The target is a DUF3037 domain-containing protein from Bacteroidales.

Target sequence: MHDRDLYEYAVIRYVPDIEREEFVNVGLVMMCKRRRWMRVDIDVDCKRIGCISSIHSYDEIARQLSTFTSISAGEKHAGPIAVLPVEERFRWLTAVKSCCIQTSRPHPGFSDNLEHTFERLMNRLVR

Starting binder sequence: MPLITKKQLKRALRYYKKEYPNKTVEELFELPQFKKFAPFLNPEERKEYYEREKDIVKELRKELD

Co-folded model of the target and the binder:
């Protein structure tokens, strides 16, 4: 009866200029389809952001990241993506976009405690 | 390529029609939450999104009244 959960995660990145191939990790999104579970956490380090670009204001970056958080939580007032099933929301969140907030490719794994796995990944990859 | 498929958009509109049964499909498209995607789209993607909106409105109006 040991059920390990299949999850996918992606790192959320600030990418000021795609052609320069430079970015700063600013958050983590993780999803488990079977449990209809998804979590996002954001941690923007202003010093790191400032080191690679001054093109975007921190308010502009925060507004785009707020959309990630709202869609991940499935907030029904957050628009047509937010009312979709968890996996479809995750696929939208991790798709290539025409903005300065991107993600890594999804990475699969197995976990017996999704919340602990999320915190470990968040600490290792973002903080 | 559009960030939301036609199928996904129809599914979302059916959800909102249940939440706002007195709104027409056209009125559902006017809700602020449907405009939140503009920052994530370039001009070409925005144009394509609006074209698909028109087609979807025509289809769903017949289906949902």
């Amino acid at each position: 009866m040991h059920d390990r959960d299949l999850y996918e995660y992606a790192v959320i990145r600030y990418v000021p200029d795609i052609e320069r191939e430079e970015f700063v990790n600013v958050g983590l999104v993780m999803m488990c389809k079977r449990r209809r579970w998804m979590r996002v956490d954001i941690d923007v380090d202003c010093k790191r952001i400032g080191c690679i670009s001054s093109i975007h204001s921190y308010d502009e970056i925060a507004r785009q990241l707020s959309t990630f958080t709202s869609i991940s939580a499935g907030e029904k007032h957050a628009g047509p993506i937010a009312v979709l099933p968890v996996e479809e929301r995750f696929r939208w969140l991790t798709a290539v976009k025409s903005c300065c907030i991107q993600t890594s490719r999804p990475h699969p794994g197995f976990s017996d405690n999704l919340e602990h796995t999320f915190e470990r990944l968040m600490n290792r990859l973002v903080r | 390529m559009p960030l939301i498929t036609k199928k996904q958009l129809k599914r979302a509109l059916r959800y909102y029609k249940k939440e706002y049964p007195n709104k027409t499909v056209e009125e559902l498209f006017e809700l602020p939450q449907f405009k939140k995607f503009a920052p994530f789209l370039n001009p070409e993607e925005r144009k394509e999104y609006y074209e698909r909106e028109k087609d979807i409105v025509k289809e769903l109006r017949k289906e949902l009244d």

All structures and binding changes described here are computed predictions, not laboratory measurements.

## Step 1: Q8R

The binder's Gln8, in helix 1, lies against target Leu84 and hydrogen-bonds to target Glu88. With Q8R in place, the binder is predicted to underperform its parent, the best design so far, which here is the starting sequence. The variant has no reliable placement on the target and is dropped. Arginine might seem a natural partner for a glutamate, but opposite charges help only if the geometry fits.

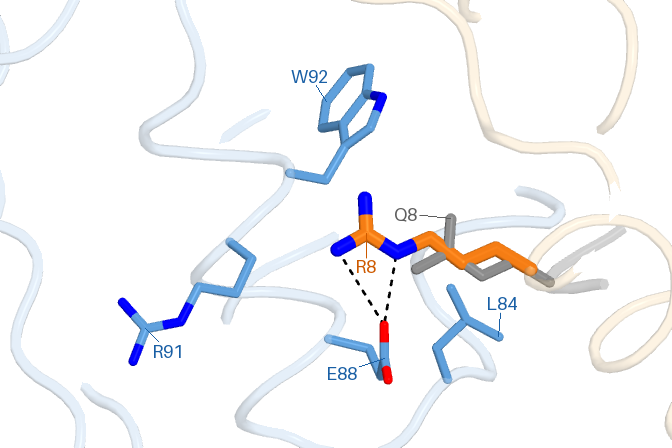
Q8R near target Leu84, Glu88, Arg91 and Trp92, with the old side chain gray, the new one orange and target residues blue. Here and below, any dashes link polar atoms that lie close in one sampled model; the text follows the consensus of the predictions, so the two can differ.

## Step 2: R11G and Y16L

In binder helix 1, Arg11 touches target Leu84 and Pro85 and forms a salt bridge with Glu88. Binder Tyr16 hydrogen-bonds to the target backbone at Lys76 and Gly79 and rests on Gly79 and Val83. Following R11G and Y16L, the modelled complex is less stable, and the parent stays. The new binding geometry is uncertain. Glycine cannot form the salt bridge and leucine lacks a hydroxyl, so either loss could be responsible.

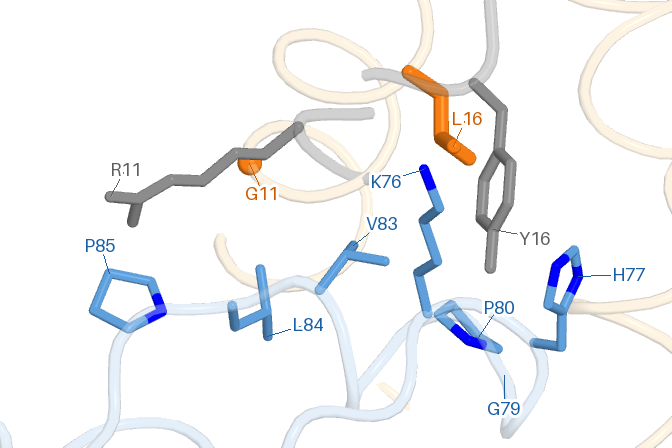
Y16L and R11G with target Lys76, His77, Gly79, Pro80, Val83, Leu84 and Pro85.

## Step 3: I4L and F37V

Ile4, in the binder's opening loop, and Phe37, in its helix 3, both sit against target Pro80 and Ile81; Phe37 also meets target Trp92. The predicted effect of I4L with F37V on binding is favorable, and this variant becomes the parent. Leu4 keeps the same nonpolar partners, while Val37 only grazes Ile81 and Trp92. Leucine may fit the patch better, but the contacts do not explain the gain, and neither edit can be credited alone.

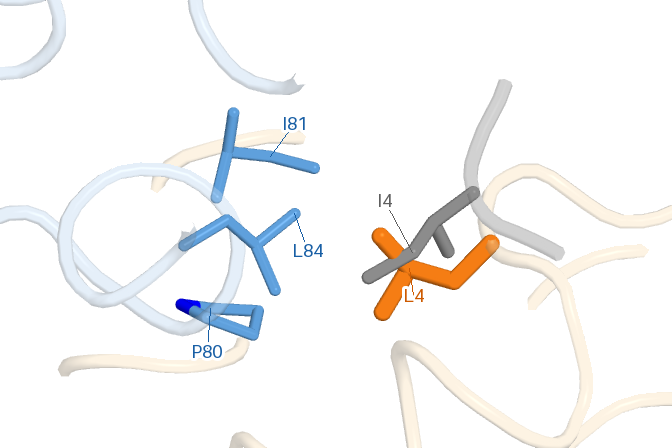
I4L with target Pro80, Ile81 and Leu84.

## Step 4: Q8I and Y16M

Binder Gln8 contacts target Leu84 and Glu88, while binder Tyr16 engages target Lys76, Gly79 and Val83. With Q8I and Y16M in place, the binder is expected to fall far short of the parent, and both edits are discarded. No dependable pose emerges. Both replacements trade hydrogen-bonding groups for nonpolar ones, a plausible cost that cannot be divided between them.

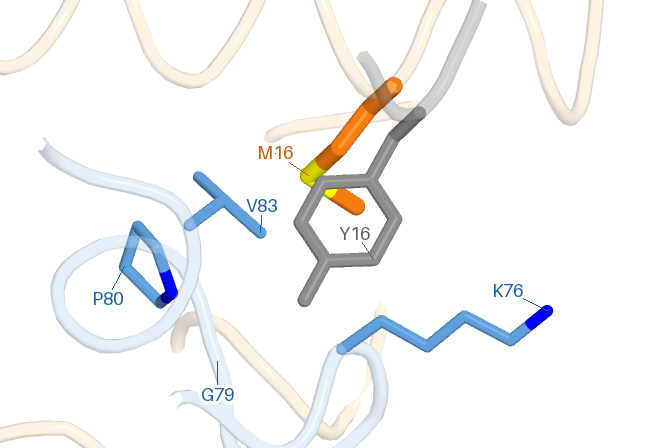
Y16M with target Lys76, Gly79, Pro80 and Val83.

## Step 5: V37Y

The parent's Val37 is only just within reach of target Ile81 and Trp92. Following V37Y, the complex is predicted to be more stable, and the edit is carried forward. Tyr37 settles against both residues, probably because its ring fills space that valine leaves open. Elsewhere, binder Pro2 gains a backbone hydrogen bond to Trp92, while binder Asn42 and Glu45 lose their contacts with target Ser98.

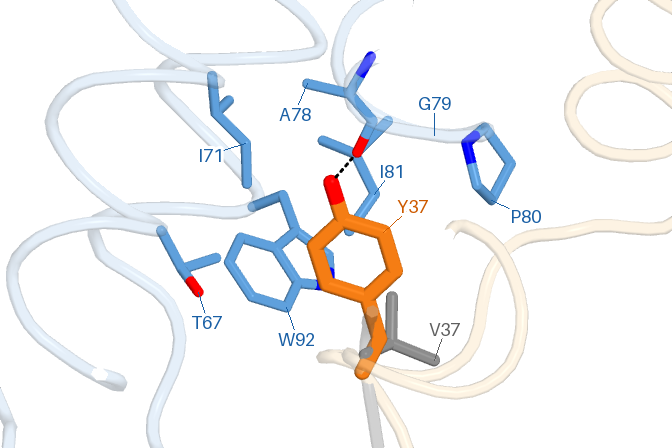
V37Y with target Thr67, Ile71, Ala78, Gly79, Pro80, Ile81 and Trp92.

## Step 6: F40D

Phe40, in binder helix 3, nestles among target Thr67, Trp92, Lys97 and Cys99, and its backbone hydrogen-bonds to that of target Ser98. The computed effect of F40D on binding is strongly unfavorable, so phenylalanine stays. Asp40 makes no lasting contact with the target. A short, charged side chain is costly to take out of water and probably cannot cover the surface that the ring did.

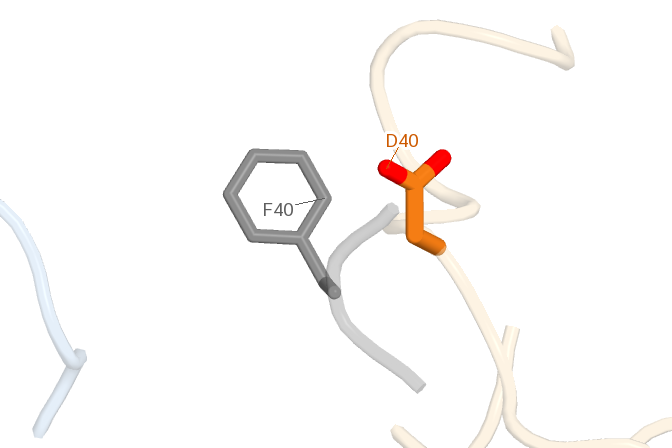
F40D, with the old binder laid onto the new pose and no target residue close enough to be drawn.

## Step 7: F34L

Binder Phe34, also in helix 3, leans on target Pro80. With F34L in place, the binder is predicted to bind far less well than the parent, which is retained. The variant cannot be placed with confidence. Leucine is still hydrophobic, so the ring's size or flat face seems to matter, either against the proline or in supporting the binder's own fold.

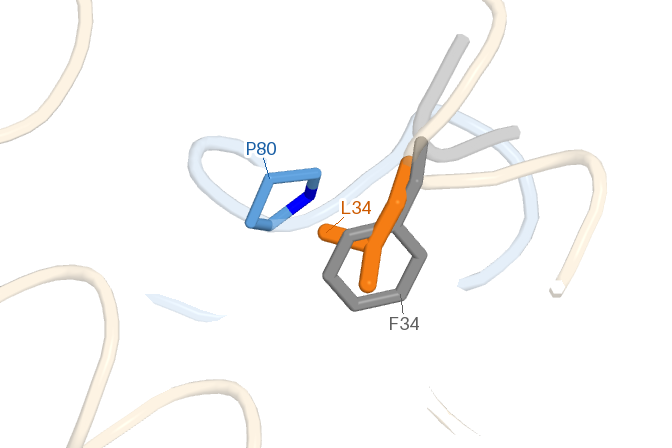
F34L with target Pro80.

## Step 8: E19N

Glu19, in binder helix 1, has no persistent target partner in the parent. Following E19N, the modelled complex is much less stable, and the edit is rejected. Asn19 has no such partner either, and added packing between binder Pro2 and target Trp92 does not explain the loss. The missing negative charge or asparagine's poor fit to helices could contribute.

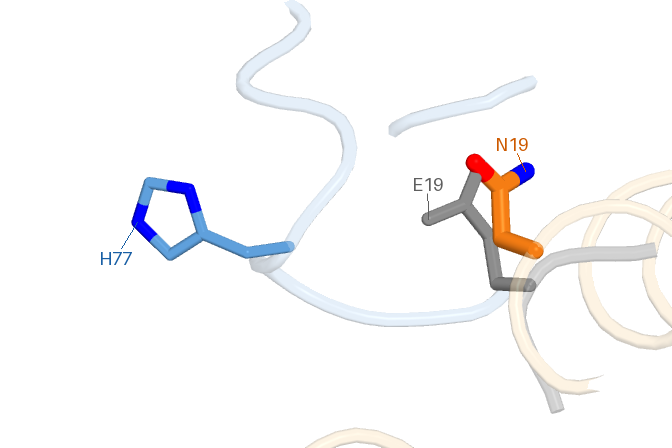
E19N with target His77.

## Step 9: M1N, Y37S and F40H

The binder's Met1 brushes target Trp92 and Ala95, its Tyr37 covers target Ile81 and Trp92, and its Phe40 lies against target Thr67, Trp92, Lys97 and Cys99. Together, M1N, Y37S and F40H have a very unfavorable predicted effect on binding, and none is kept. Asn1 makes no steady contact, Ser37 touches target Pro80 instead, and His40 loses Thr67 and the backbone bond to target Ser98. Reduced nonpolar coverage around Trp92 is a likely cause, though no edit is isolated.

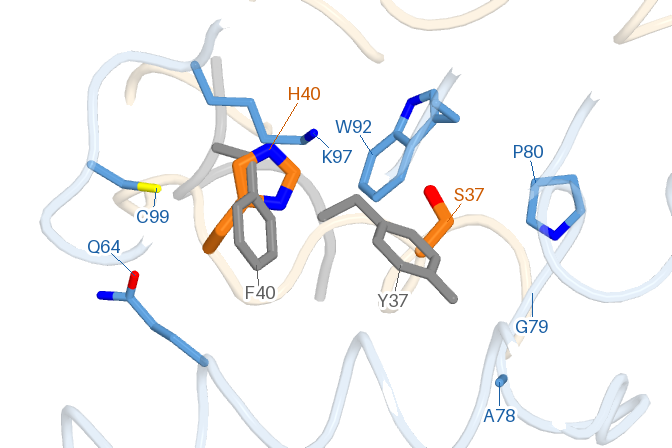
F40H and Y37S with target Gln64, Ala78, Gly79, Pro80, Trp92, Lys97 and Cys99.

## Step 10: Q8F

Binder Gln8 still touches target Leu84 and hydrogen-bonds to target Glu88. With Q8F in place, the binder appears to roughly match the parent in predicted binding, and the parent stays. Phe8 rests on both residues without the hydrogen bond, while binder Met1 gains a backbone bond to target Val96 and binder Pro2 loses its bond to target Trp92. New packing may offset the losses, suggesting that the bond to Glu88 is replaceable.

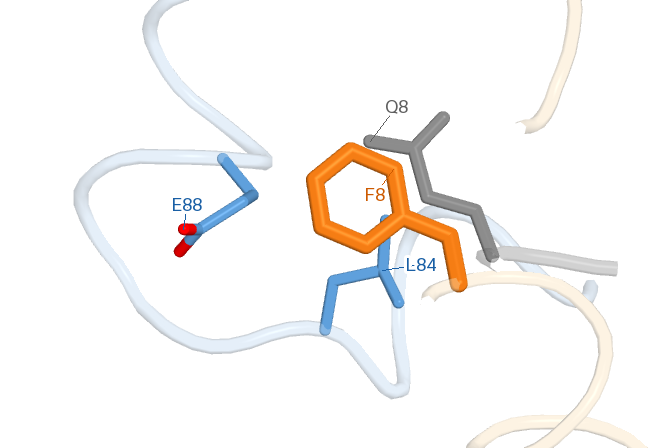
Q8F with target Leu84 and Glu88.

## Step 11: E19A

This edit shortens binder Glu19, which has no steady hold on the target. Following E19A, the complex is computed to be less stable, so glutamate remains. Ala19 also lacks a partner, and a new contact between binder Gln33 and target Ala78 offers no explanation. Since alanine suits helices well, the loss of charge it shares with E19N becomes the more plausible common cause.

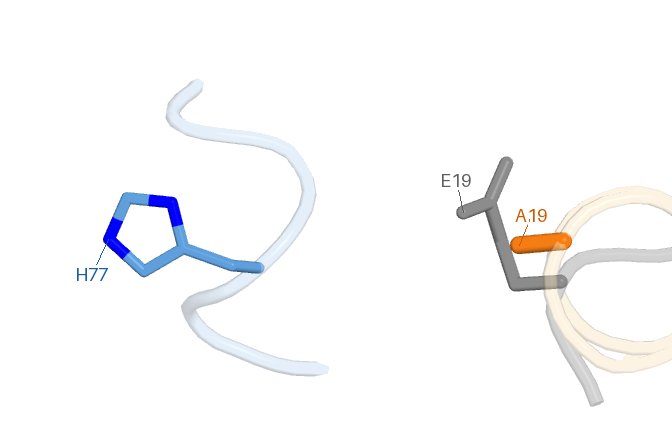
E19A with target His77.

## Step 12: R11V and L41V

Binder Arg11 lies along target Pro85 and pairs with target Glu88, while Leu41, in a binder loop, skims target Ser98. The predicted effect of R11V with L41V is sharply unfavorable, and both are dropped. No trustworthy pose results. Valine lacks arginine's reach and charge, but shortening Leu41 might also disturb the binder itself.

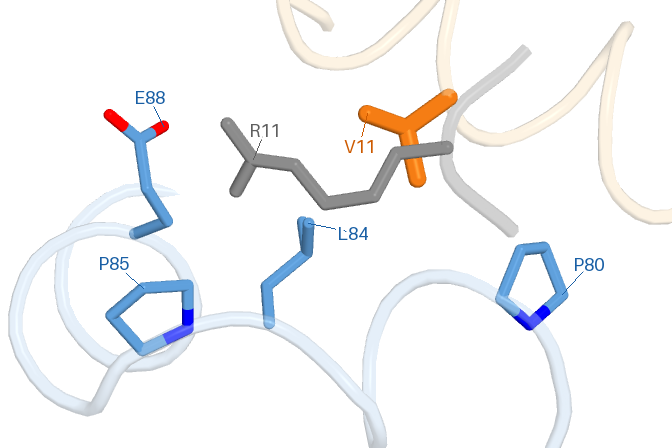
R11V with target Pro80, Leu84, Pro85 and Glu88.

## Step 13: R11E

This edit reverses the charge of binder Arg11, the partner of target Pro85 and Glu88. With R11E in place, the binder is expected to bind less well than the parent, which stands. Glu11 puts a negative charge near Glu88 and no longer rests on Pro85. Repulsion in place of attraction, along with the lost packing, probably explains the decline.

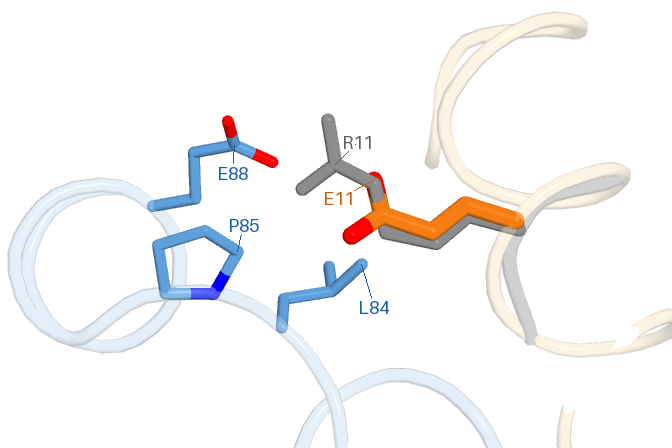
R11E with target Leu84, Pro85 and Glu88.

## Step 14: P39Q

Pro39, in binder helix 3, has only glancing contact with target Ser98. Following P39Q, the modelled complex is more stable, and the variant becomes the parent. Gln39 touches Ser98 just as lightly, so the contacts leave the gain unexplained. Replacing proline restores a backbone NH and may let the helix position neighboring Phe40 better.

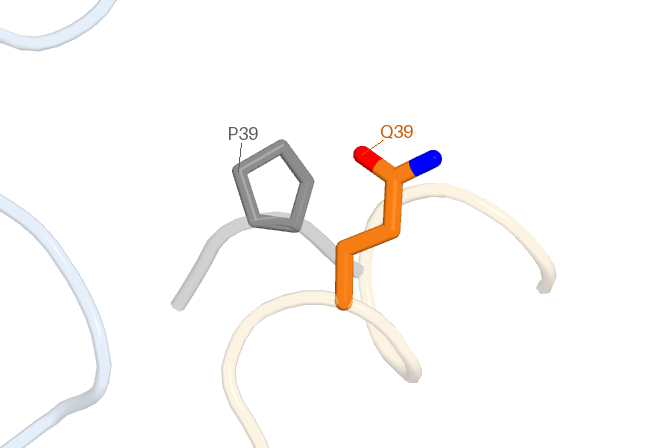
P39Q, with no target residue close enough to be drawn.

## Step 15: R11F and L41T

In this parent, binder Arg11 touches target Pro85 without the salt bridge, and binder Leu41 grazes target Ser98. The computed effect of R11F with L41T is highly unfavorable, and neither is kept. Phe11 reaches target Leu84 as well as Pro85, and Thr41 still grazes Ser98, but binder Tyr16 and Gln33 stop packing against target Gly79. The lost positive charge or a more polar position 41 may outweigh the ring's added contact.

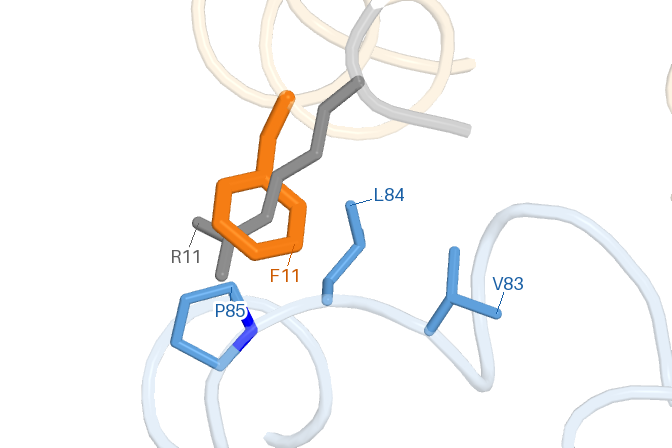
R11F with target Val83, Leu84 and Pro85.

## Step 16: Q8Y, Y20H and Q33N

The binder's Gln8 meets target Leu84 and Glu88, its loop residue Tyr20 has no regular target contact, and its Gln33, in helix 3, touches target Gly79. With Q8Y, Y20H and Q33N in place, the binder is predicted to trail the parent by a wide margin and is set aside. Tyr8 preserves glutamine's contacts, His20 remains unengaged, and Asn33 adds packing and a hydrogen bond to the backbone of target His77. These contacts do not account for the loss, which might arise within the binder.

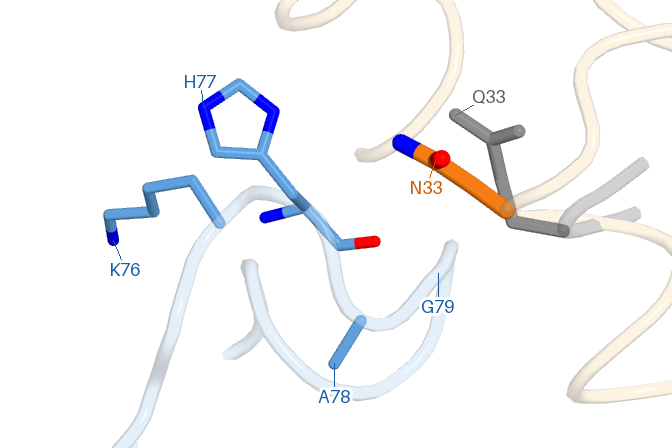
Q33N with target Lys76, His77, Ala78 and Gly79.

## Step 17: P2V, Q33I and D65N

Binder Pro2 makes a backbone hydrogen bond to target Trp92 and touches target Lys97. Binder Gln33 rests on target Gly79, and the binder's last residue, Asp65, has no steady partner. Following P2V, Q33I and D65N, the complex is predicted to be more stable, and all three pass into the parent.

Val2 keeps proline's contacts and adds packing against Trp92, while Ile33 lies against target His77. Binder Lys36 and Tyr37 now engage target Ala78, and Tyr37 also reaches target Ile71. A closer fit across this surface may explain the gain, but the credit belongs to the group.

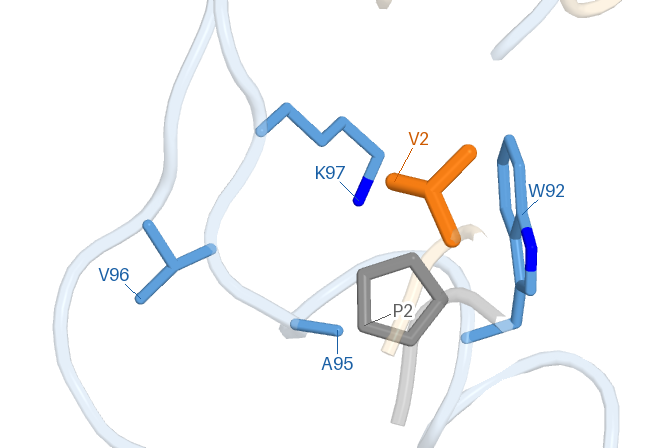
P2V with target Trp92, Ala95, Val96 and Lys97.

## Step 18: E19W and F40E

Binder Glu19 now forms a salt bridge with target Lys76. Binder Phe40 is surrounded by target Gln64, Thr67, Phe68, Trp92, Lys97 and Cys99. The predicted effect of E19W with F40E is strongly unfavorable, leaving the parent unchanged. The variant has no well-defined pose. Losing the salt bridge and putting a carboxylate in the ring's place could each hurt, in line with the earlier single edits at these positions.

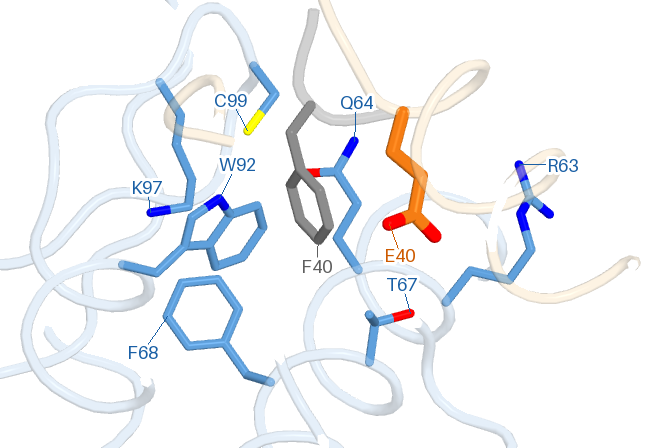
F40E, with the variant laid onto the earlier design's pose, beside target Arg63, Gln64, Thr67, Phe68, Trp92, Lys97 and Cys99.

## The final design and what the predictions favor

The best design comes from step 17 and ranks far above the start in predicted binding. It carries P2V, I4L, Q33I, F37Y (by way of valine), P39Q and D65N.

Final binder sequence: MVLLTKKQLKRALRYYKKEYPNKTVEELFELPIFKKYAQFLNPEERKEYYEREKDIVKELRKELN

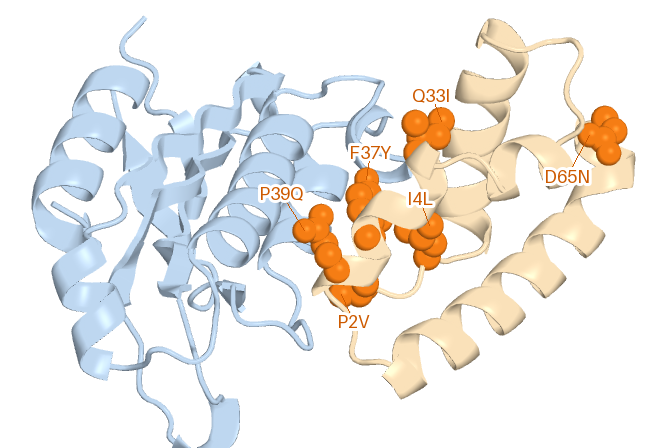
The whole final complex, with the target pale blue, the binder pale orange and side chains that differ from the start as orange spheres.

The predictions favor a binder that covers target Pro80, Ile81 and Trp92 with aromatic rings from helix 3. Binder Phe34 rests on Pro80, Phe40 fills the site between target Thr67, Phe68, Trp92 and Cys99, and Tyr37 combines packing with hydrogen bonds to the target backbone at Ala78 and Ile81. Glutamine is preferred to proline at binder position 39 and, in the final model, hydrogen-bonds to target Gln64 and Thr67. Aliphatic side chains at binder positions 2, 4 and 33 border this core, though their support comes only from combined edits.

Along binder helix 1, the favored design keeps Tyr16 for bonding to the target backbone at Lys76 and Gly79, a positive Arg11 near target Pro85 and Glu88, and a negative Glu19 near Lys76. Binder position 8 accepts glutamine or phenylalanine, but fares worse with arginine.

The predictions argue against an acid at binder position 11 or 40, smaller aliphatic side chains in place of Phe34 or Tyr37, and neutralizing Glu19, even when a model shows it without a target partner.